# Designing a minibinder for a nuclear transport factor 2 family protein

The target is a nuclear transport factor 2 family protein from Paracoccaceae.

Target sequence: MRESLDIETRLARLEARHEISELVTRYAIACDERDLDLLASLFTKDAVFDTPNGSMRAETREGISAMFEQVLAVRGPGFHWTHDHIIRFTGDDRAAGTIFGHAETTPNGNHSLAALKYEDEYRIEDGAWRIAHRAIRFFYYVPAAEYPGALTQTDRVVLGAKRVDADIPEPLPSYAGFEARRNAARSR

Starting binder: GILEELLKLKAKGFKTFDDFKKAVRELVKEFSDEFDDEILQKLRNAIDNSKNVDELVRAFFSDLGQYV

Structure prediction before any mutation:
Amino acid sequence: MRESLDIETRLARLEARHEISELVTRYAIACDERDLDLLASLFTKDAVFDTPNGSMRAETREGISAMFEQVLAVRGPGFHWTHDHIIRFTGDDRAAGTIFGHAETTPNGNHSLAALKYEDEYRIEDGAWRIAHRAIRFFYYVPAAEYPGALTQTDRVVLGAKRVDADIPEPLPSYAGFEARRNAARSR
Amino acid sequence: GILEELLKLKAKGFKTFDDFKKAVRELVKEFSDEFDDEILQKLRNAIDNSKNVDELVRAFFSDLGQYV
């Protein structure tokens, strides 16, 4: 793949990887520092932020910013850790990414812990790489009191008054296939 | 979903808080199939108990809104 691209394109992609990596780190900074102007600037005008199960969705830069303003209003301190980031270019001005993350939040004063993946689409808009689509897939999101036992249950995502199943790993085909084979071997 | 529509209602601006509450009650009815009865009752209580637009919106986000 890299051998088939000219040097100018390869250099532009190296620079783009760096810019996209910082873009997602700036998201964490904007949320944690409650810098809504910075947060809004990270998204394209037509951006979408949602969950794969469809229960939560915000549309447009302005809609996402307004949603975060209200979410942060019911929280105390919080902090995001952004981890490894896989980036795939899908065109000269488009890319996709997967980011691993952890966060601590205090919704309604209840210290809570989250582990998750972001599944991102990025696009150049007005001369800058921005987030065009961000989807969250939760491994868990629970009050700290539930953390020691959280992985013994599939419904380990607490979203306000709702409790839902984790998005990963149980429903993923490769994970489910492995577990089915393991369980069949054990019952023999 | 309901929180996004709630913010659109807030942005529209209503003459009175009672008119805003009426609109939010219709919104809860529109989305009623997405929630069980316990959650629907919490949302109705938030409408009945809130004193102004900001307090009502905050109550809905307290019950439903969790982004990371």
């Amino acid at each position: 793949m890299r051998e088939s691209l000219d040097i100018e394109t390869r250099l532009a992609r190296l620079e783009a990887r760096h810019e996209i990596s910082e873009l997602v780190t700036r998201y964490a900074i904007a949320c944690d520092e409650r810098d809504l102007d910075l947060l809004a600037s990270l998204f394209t005008k037509d951006a979408v932020f949602d969950t794969p199960n469809g229960s939560m969705r915000a549309e447009t830069r302005e809609g996402i910013s307004a949603m975060f303003e209200q979410v942060l209003a019911v929280r105390g301190p919080g902090f995001h850790w952004t981890h490894d980031h896989i980036i795939r270019f899908t065109g000269d001005d488009r890319a996709a990414g997967t980011i691993f993350g952890h966060a601590e939040t205090t919704p309604n004063g209840n210290h809570s812990l989250a582990a998750l993946k972001y599944e991102d689409e990025y696009r150049i808009e007005d001369g800058a790489w921005r987030i065009a689509h961000r989807a969250i897939r939760f491994f868990y999101y629970v009050p700290a009191a539930e953390y020691p036992g959280a992985l013994t249950q599939t419904d380990r995502v607490v979203l306000g008054a709702k409790r839902v199943d984790a998005d990963i790993p149980e429903p993923l085909p490769s994970y489910a296939g492995f577990e089915a084979r393991r369980n069949a071997a054990r019952s023999r | 979903g309901i929180l996004e529509e709630l913010l659109k209602l807030k942005a529209k601006g209503f003459k009175t808080f009672d008119d805003f509450k009426k609109a939010v009650r219709e919104l809860v009815k529109e989305f009623s199939d997405e929630f069980d009865d316990e959650i629907l009752q919490k949302l109705r209580n938030a409408i009945d108990n809130s004193k102004n637009v900001d307090e009502l919106v905050r109550a809905f986000f307290s019950d439903l809104g969790q982004y990371v």

Every structure and every change in binding described here is a computer prediction, not a measurement.

## K10F + F35M

The binder's Lys10, in helix 1, grazes the target's Gln70, and its loop residue Phe35 grazes the target's Lys162. Is K10F + F35M predicted to bind better than the starting design, worse, or the same?

Far worse. The candidate cannot be placed reliably on the target. Such faint contacts do not explain so large a loss, and neither swap can be singled out.

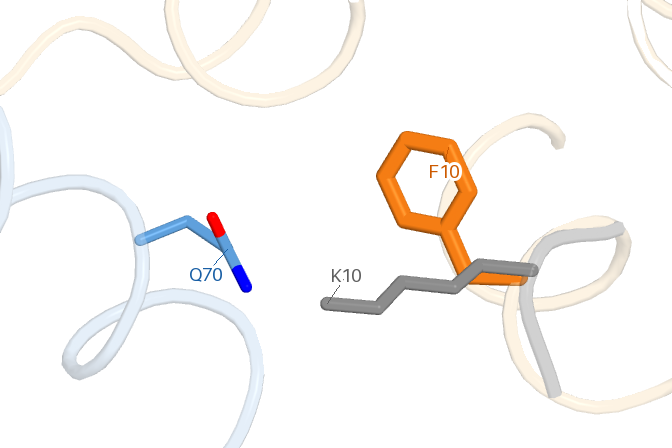
K10F near the target's Gln70, with the candidate laid onto the earlier design's pose; the old side chain is gray, the new one orange and the target's residues blue. Here and below, any dashes link polar atoms that lie close in one sampled model; the text goes by what most predictions agree on, which may be fewer bonds.

## E4K + F61I

In helix 1, the binder's Glu4 touches the target's Ala58 and hydrogen-bonds to the backbone of Glu59, despite their like charges. Phe61, in binder helix 4, rests against the target's Met67, Gln70 and Val71. Where does E4K + F61I land in predicted binding, relative to the running best?

Far below it, again with no trustworthy bound arrangement. Isoleucine may be a poor substitute for a broad ring, but the charge reversal could also contribute.

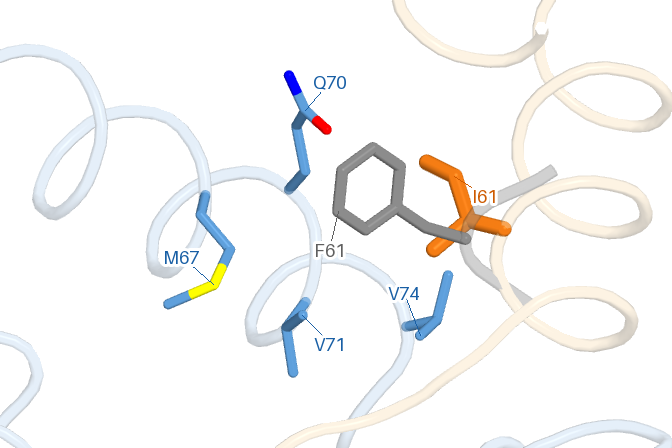
F61I beside the target's Met67, Gln70, Val71 and Val74.

## Y67F

Tyr67, in the binder's C-terminal tail, lies among the target's Phe49, Met56, Met67 and Phe68 and hydrogen-bonds to the backbone of Arg57. Might Y67F be expected to bind more poorly?

No; it should bind better, and it becomes the running best. Phe67 gives up that bond, but keeps its backbone bond to the target's Arg75 and adds contacts with Thr51 and Ala58. In such oily surroundings, burying a hydroxyl probably costs more than its hydrogen bond repays.

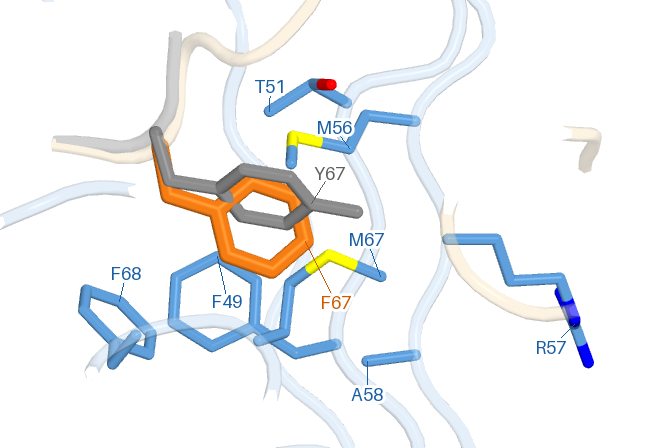
Y67F among the target's Phe49, Thr51, Met56, Arg57, Ala58, Met67 and Phe68.

## F61L

The binder's Phe61 covers Met67, Gln70 and Val71 on a target helix. With leucine there, is predicted binding better, worse, or unchanged?

Far worse. Leu61 reaches the target's Val74 but loses Met67, and binder helix 1 sheds contacts too. Being hydrophobic is evidently not enough: the ring's size and flat shape probably help seat the binder.

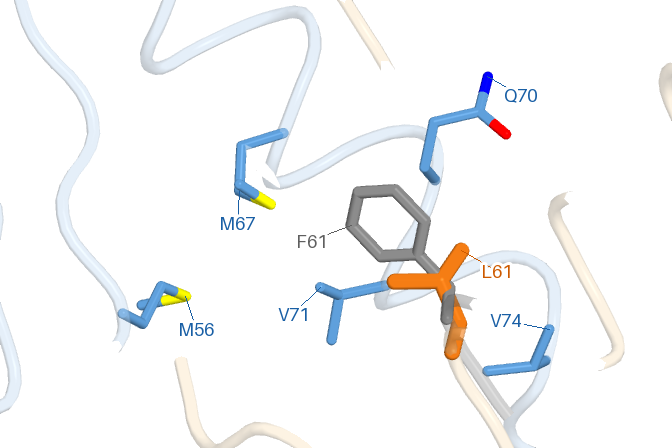
F61L with the target's Met56, Met67, Gln70, Val71 and Val74.

## Q66M

Gln66, in the binder's tail, leans on the target's Leu159. Where do the predictions put Q66M relative to the running best?

About on par, so the swap is not kept. Met66 finds the target's Met56, Met67 and Val71, while the binder's Phe67 trades the target's Phe49 and Met56 for Ala103 and Thr105. The gains and losses may simply cancel.

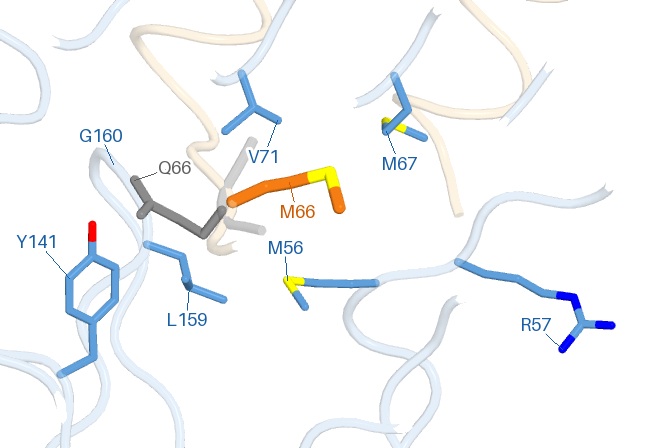
Q66M with the target's Met56, Arg57, Met67, Val71, Tyr141, Leu159 and Gly160.

## E4K + L7V

The binder's Glu4 bonds to the backbone of the target's Glu59, and its helix neighbor Leu7 meets the target's Ala66 and Met67. Should we expect poorer binding from E4K + L7V?

Yes, poorer binding is expected. Lys4 forms a salt bridge with Glu59, but loses the backbone bond and sits near the target's positive Arg57. Val7 keeps leucine's partners with a shorter side chain. Either swap could be responsible; a new salt bridge does not guarantee a gain.

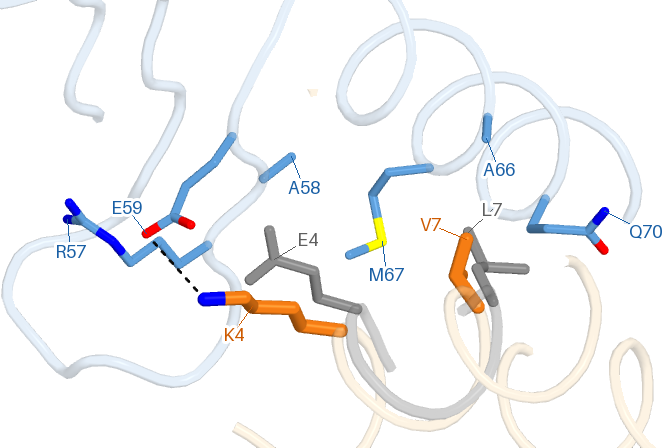
E4K + L7V facing the target's Arg57, Ala58, Glu59, Ala66, Met67 and Gln70.

## I39A + F61Y

Ile39, in binder helix 3, contacts Ala161 and Lys162 of the target, while Phe61 sits on the target's Met67, Gln70 and Val71. Does I39A + F61Y raise predicted binding, lower it, or leave it alone?

It lowers it greatly. Ala39 only brushes Ala161, and Tyr61 no longer contacts Met67. Both swaps plausibly weaken nonpolar contact, one by removing carbon atoms and one by adding a hydroxyl, though their shares are unknown.

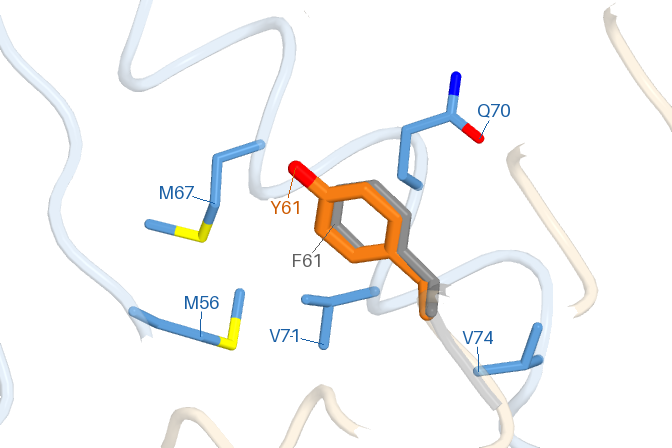
F61Y beside the target's Met56, Met67, Gln70, Val71 and Val74.

## L7D

The binder's Leu7 lies against the target's Ala66 and Met67. Where does L7D fall relative to the running best?

Below it in predicted binding. Asp7 scarcely reaches those residues, and the binder's Leu3 and Glu4 lose contacts as well. A short, charged side chain seems ill suited to holding helix 1 against a nonpolar patch.

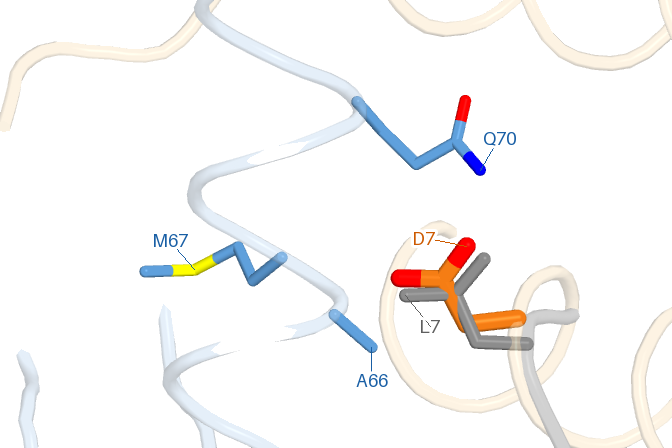
L7D near the target's Ala66, Met67 and Gln70.

## F61M + V68L

This candidate changes the binder's Phe61, on the target's Met67, Gln70 and Val71, and its last residue, Val68, which nestles among the target's His80, Leu116, Phe138 and Tyr141. Might F61M + V68L be expected to bind more poorly?

Yes, much more poorly. Met61 exchanges Val71 for Val74. Leu68 retains backbone bonds to the target's Tyr27 and Tyr118, but loses His80 and Leu116 while gaining Ala103. Leucine may fit the pocket less well, or the missing ring may account for the whole drop.

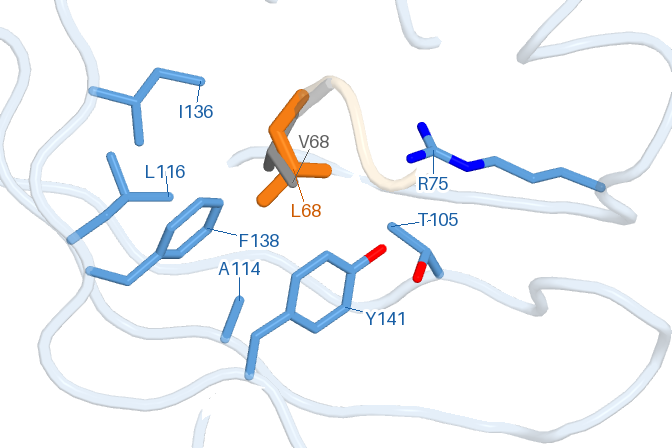
V68L among the target's Arg75, Thr105, Ala114, Leu116, Ile136, Phe138 and Tyr141.

## R58H + D63L

In binder helix 4, Arg58 skims the target's Ala73 and Val74, and Asp63 makes a backbone-to-backbone hydrogen bond with the target's Ala161. Is R58H + D63L predicted to be better, worse, or the same?

Better, and both swaps are carried forward. His58 settles against Val74, while Leu63 preserves the backbone bond and adds nonpolar contact with Ala161. Removing charge beside small hydrophobic residues may help at either site, so the credit stays with the pair.

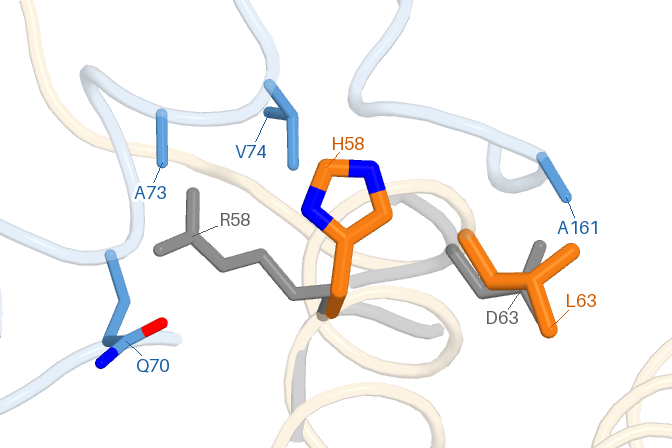
R58H + D63L with the target's Gln70, Ala73, Val74 and Ala161.

## E34S + F61L

Glu34, in binder helix 2, makes only glancing contact with the target's Lys162, and Phe61 still spans the target's Met67, Gln70 and Val71. Where does E34S + F61L land in the predictions?

Far below the running best. Ser34 is just as peripheral, while Leu61 again trades Met67 for Val74. Since F61L alone caused a large drop earlier, it is the likelier cause.

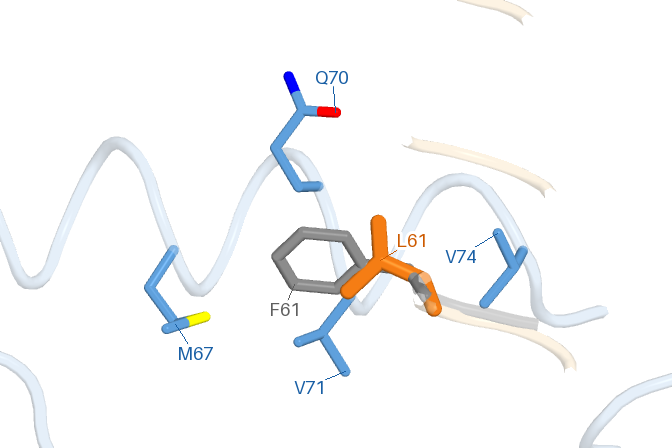
F61L against the target's Met67, Gln70, Val71 and Val74.

## L7Y + F35E

The binder's Leu7 now touches the target's Ala66, Met67 and Gln70, and its Phe35 rests on the target's Lys162. Would we expect L7Y + F35E to weaken binding?

Yes, the predicted loss is large. Glu35 forms a salt bridge with Lys162, but Tyr7 keeps only Ala66, and the binder's Leu3 and Phe67 also lose the target's Met67. Tyrosine may be too bulky here, or the ring at position 35 may matter more than a charge pair.

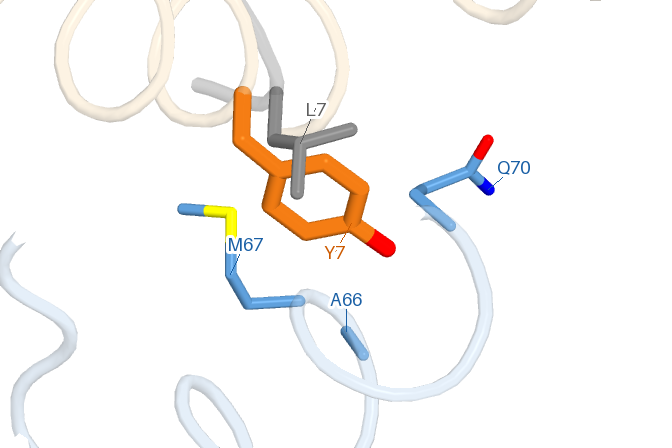
L7Y near the target's Ala66, Met67 and Gln70.

## I39R

The binder's Ile39 sits against the target's Lys162. Is I39R computed to bind better than the running best, worse, or equally well?

Far worse. Arg39 touches both Ala161 and Lys162, but brings a positive charge next to that lysine. The binder's tail also rearranges, with Phe67 losing the target's Phe49. Isoleucine probably suits the lysine's hydrocarbon stem better.

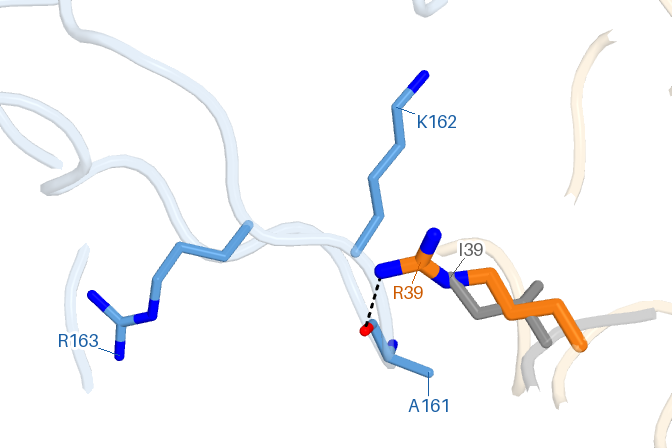
I39R beside the target's Ala161, Lys162 and Arg163.

## L63W

The binder's Leu63 meets the target's Ala161 through both its side chain and a backbone hydrogen bond. Where does L63W stand in predicted binding?

Far below the running best, with no dependable placement on the target. Tryptophan may be too large where the two backbones approach closely, though there is no reliable structure to confirm this.

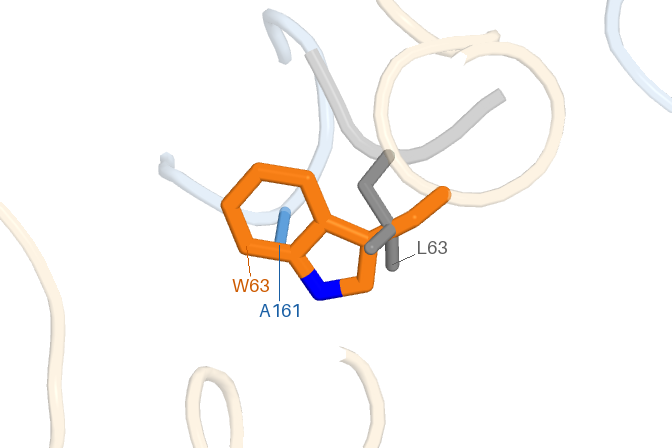
L63W near the target's Ala161.

## E4W + Q66G

The binder's Glu4 touches the target's Arg57 and lies near the like-charged Glu59. Its Gln66 contacts the target's Ser55, Met56 and Leu159, hydrogen-bonding to the Ser55 backbone. Might E4W + Q66G be expected to bind more poorly?

No; it should bind better, and it becomes the running best. Trp4 spreads over the target's Arg57, Ala58, Glu59, Gly63 and Met67. Gly66 makes little contact, while the binder's Phe67 gains the target's Ile136. A broad, uncharged ring may cover the surface better, and glycine may let the tail settle, but neither is tested alone.

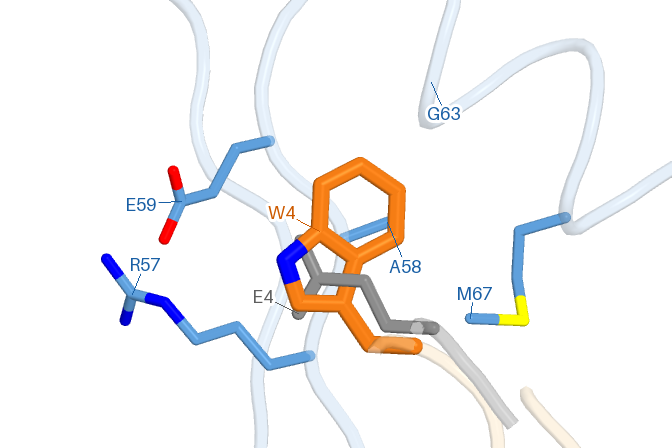
E4W across the target's Arg57, Ala58, Glu59, Gly63 and Met67.

## L63E + F67W

The binder's Leu63 holds its backbone bond to the target's Ala161, and its Phe67 occupies a pocket that includes the target's Phe49, Met56, Phe68 and Ile136. Is predicted binding better, worse, or the same with L63E + F67W?

Worse. Glu63 keeps the backbone bond. Trp67 gains the target's Ala58 and Val71 but loses Asp50 and Ile136, and the binder's Val68 parts from the target's His80. The larger ring may displace the tail, although the added charge could also be costly.

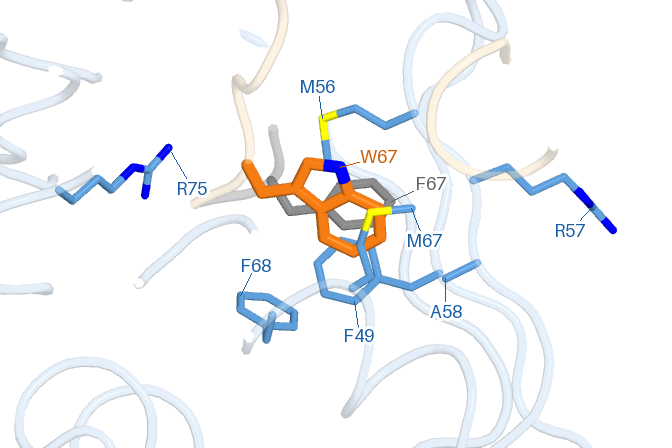
F67W among the target's Phe49, Met56, Arg57, Ala58, Met67, Phe68 and Arg75.

## F61M + F67E

Here the swaps replace the binder's Phe61, on the target's Met67, Gln70 and Val71, and its Phe67, in the pocket by the target's Phe49. Where does F61M + F67E land relative to the running best?

Below it in predicted binding. Met61 retains only Gln70. Glu67 leaves the pocket to form a salt bridge with the target's Arg75 and hydrogen bonds with His80 and Tyr141. These polar bonds apparently do not make up for the lost aromatic contacts.

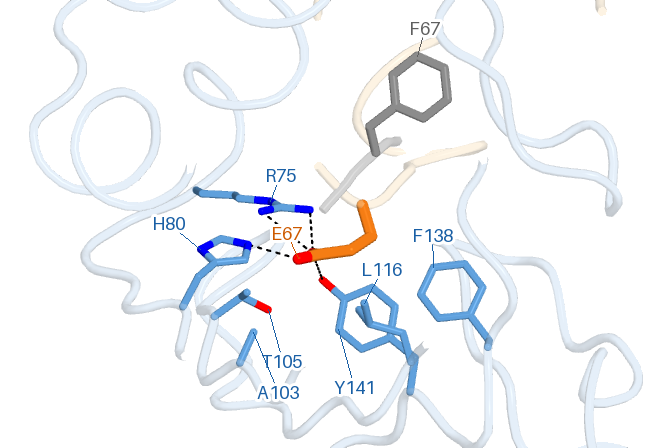
F67E with the target's Arg75, His80, Ala103, Thr105, Leu116, Phe138 and Tyr141.

## What the predictions favor

The best design overall carries E4W + R58H + D63L + Q66G + Y67F. It is predicted to bind far better than the start, with a confidently modelled interface.

Final binder: GILWELLKLKAKGFKTFDDFKKAVRELVKEFSDEFDDEILQKLRNAIDNSKNVDELVHAFFSLLGGFV

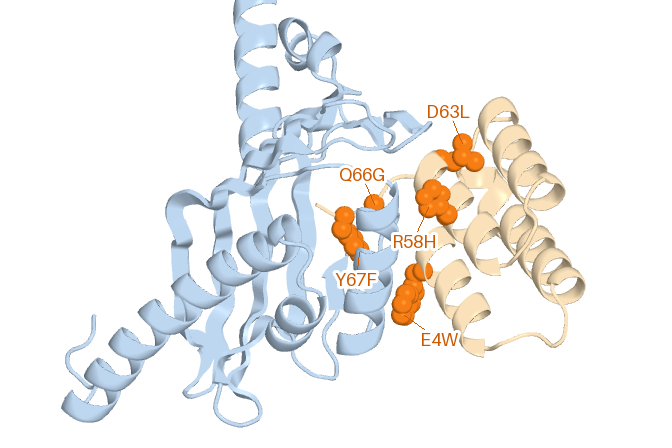
The final complex, with the target pale blue, the binder pale orange and the side chains that differ from the start as orange spheres.

The predictions favor hydrophobic side chains of the right shape gathered around the target's Met67. Binder position 61 wants phenylalanine, since every candidate replacing it falls back. Position 67 prefers phenylalanine to tyrosine in the pocket by the target's Phe49 and Phe68, and position 7 does best with leucine. Trp4 with Gly66, and His58 with Leu63, are supported as pairs.

At the binder's tip, the modelled interface has Val68 filling the pocket by the target's Leu116 and Phe138, with backbone bonds to Tyr27 and Tyr118. The binder's Ser62 bonds to the target's Asn108, and its Phe35 and Ile39 rest on the target's Lys162.

The predictions argue against aspartate at binder position 7, arginine at 39 and tryptophan at 63. They also discourage trading a well-fitted ring for a salt bridge: no candidate that does so improves on the running best.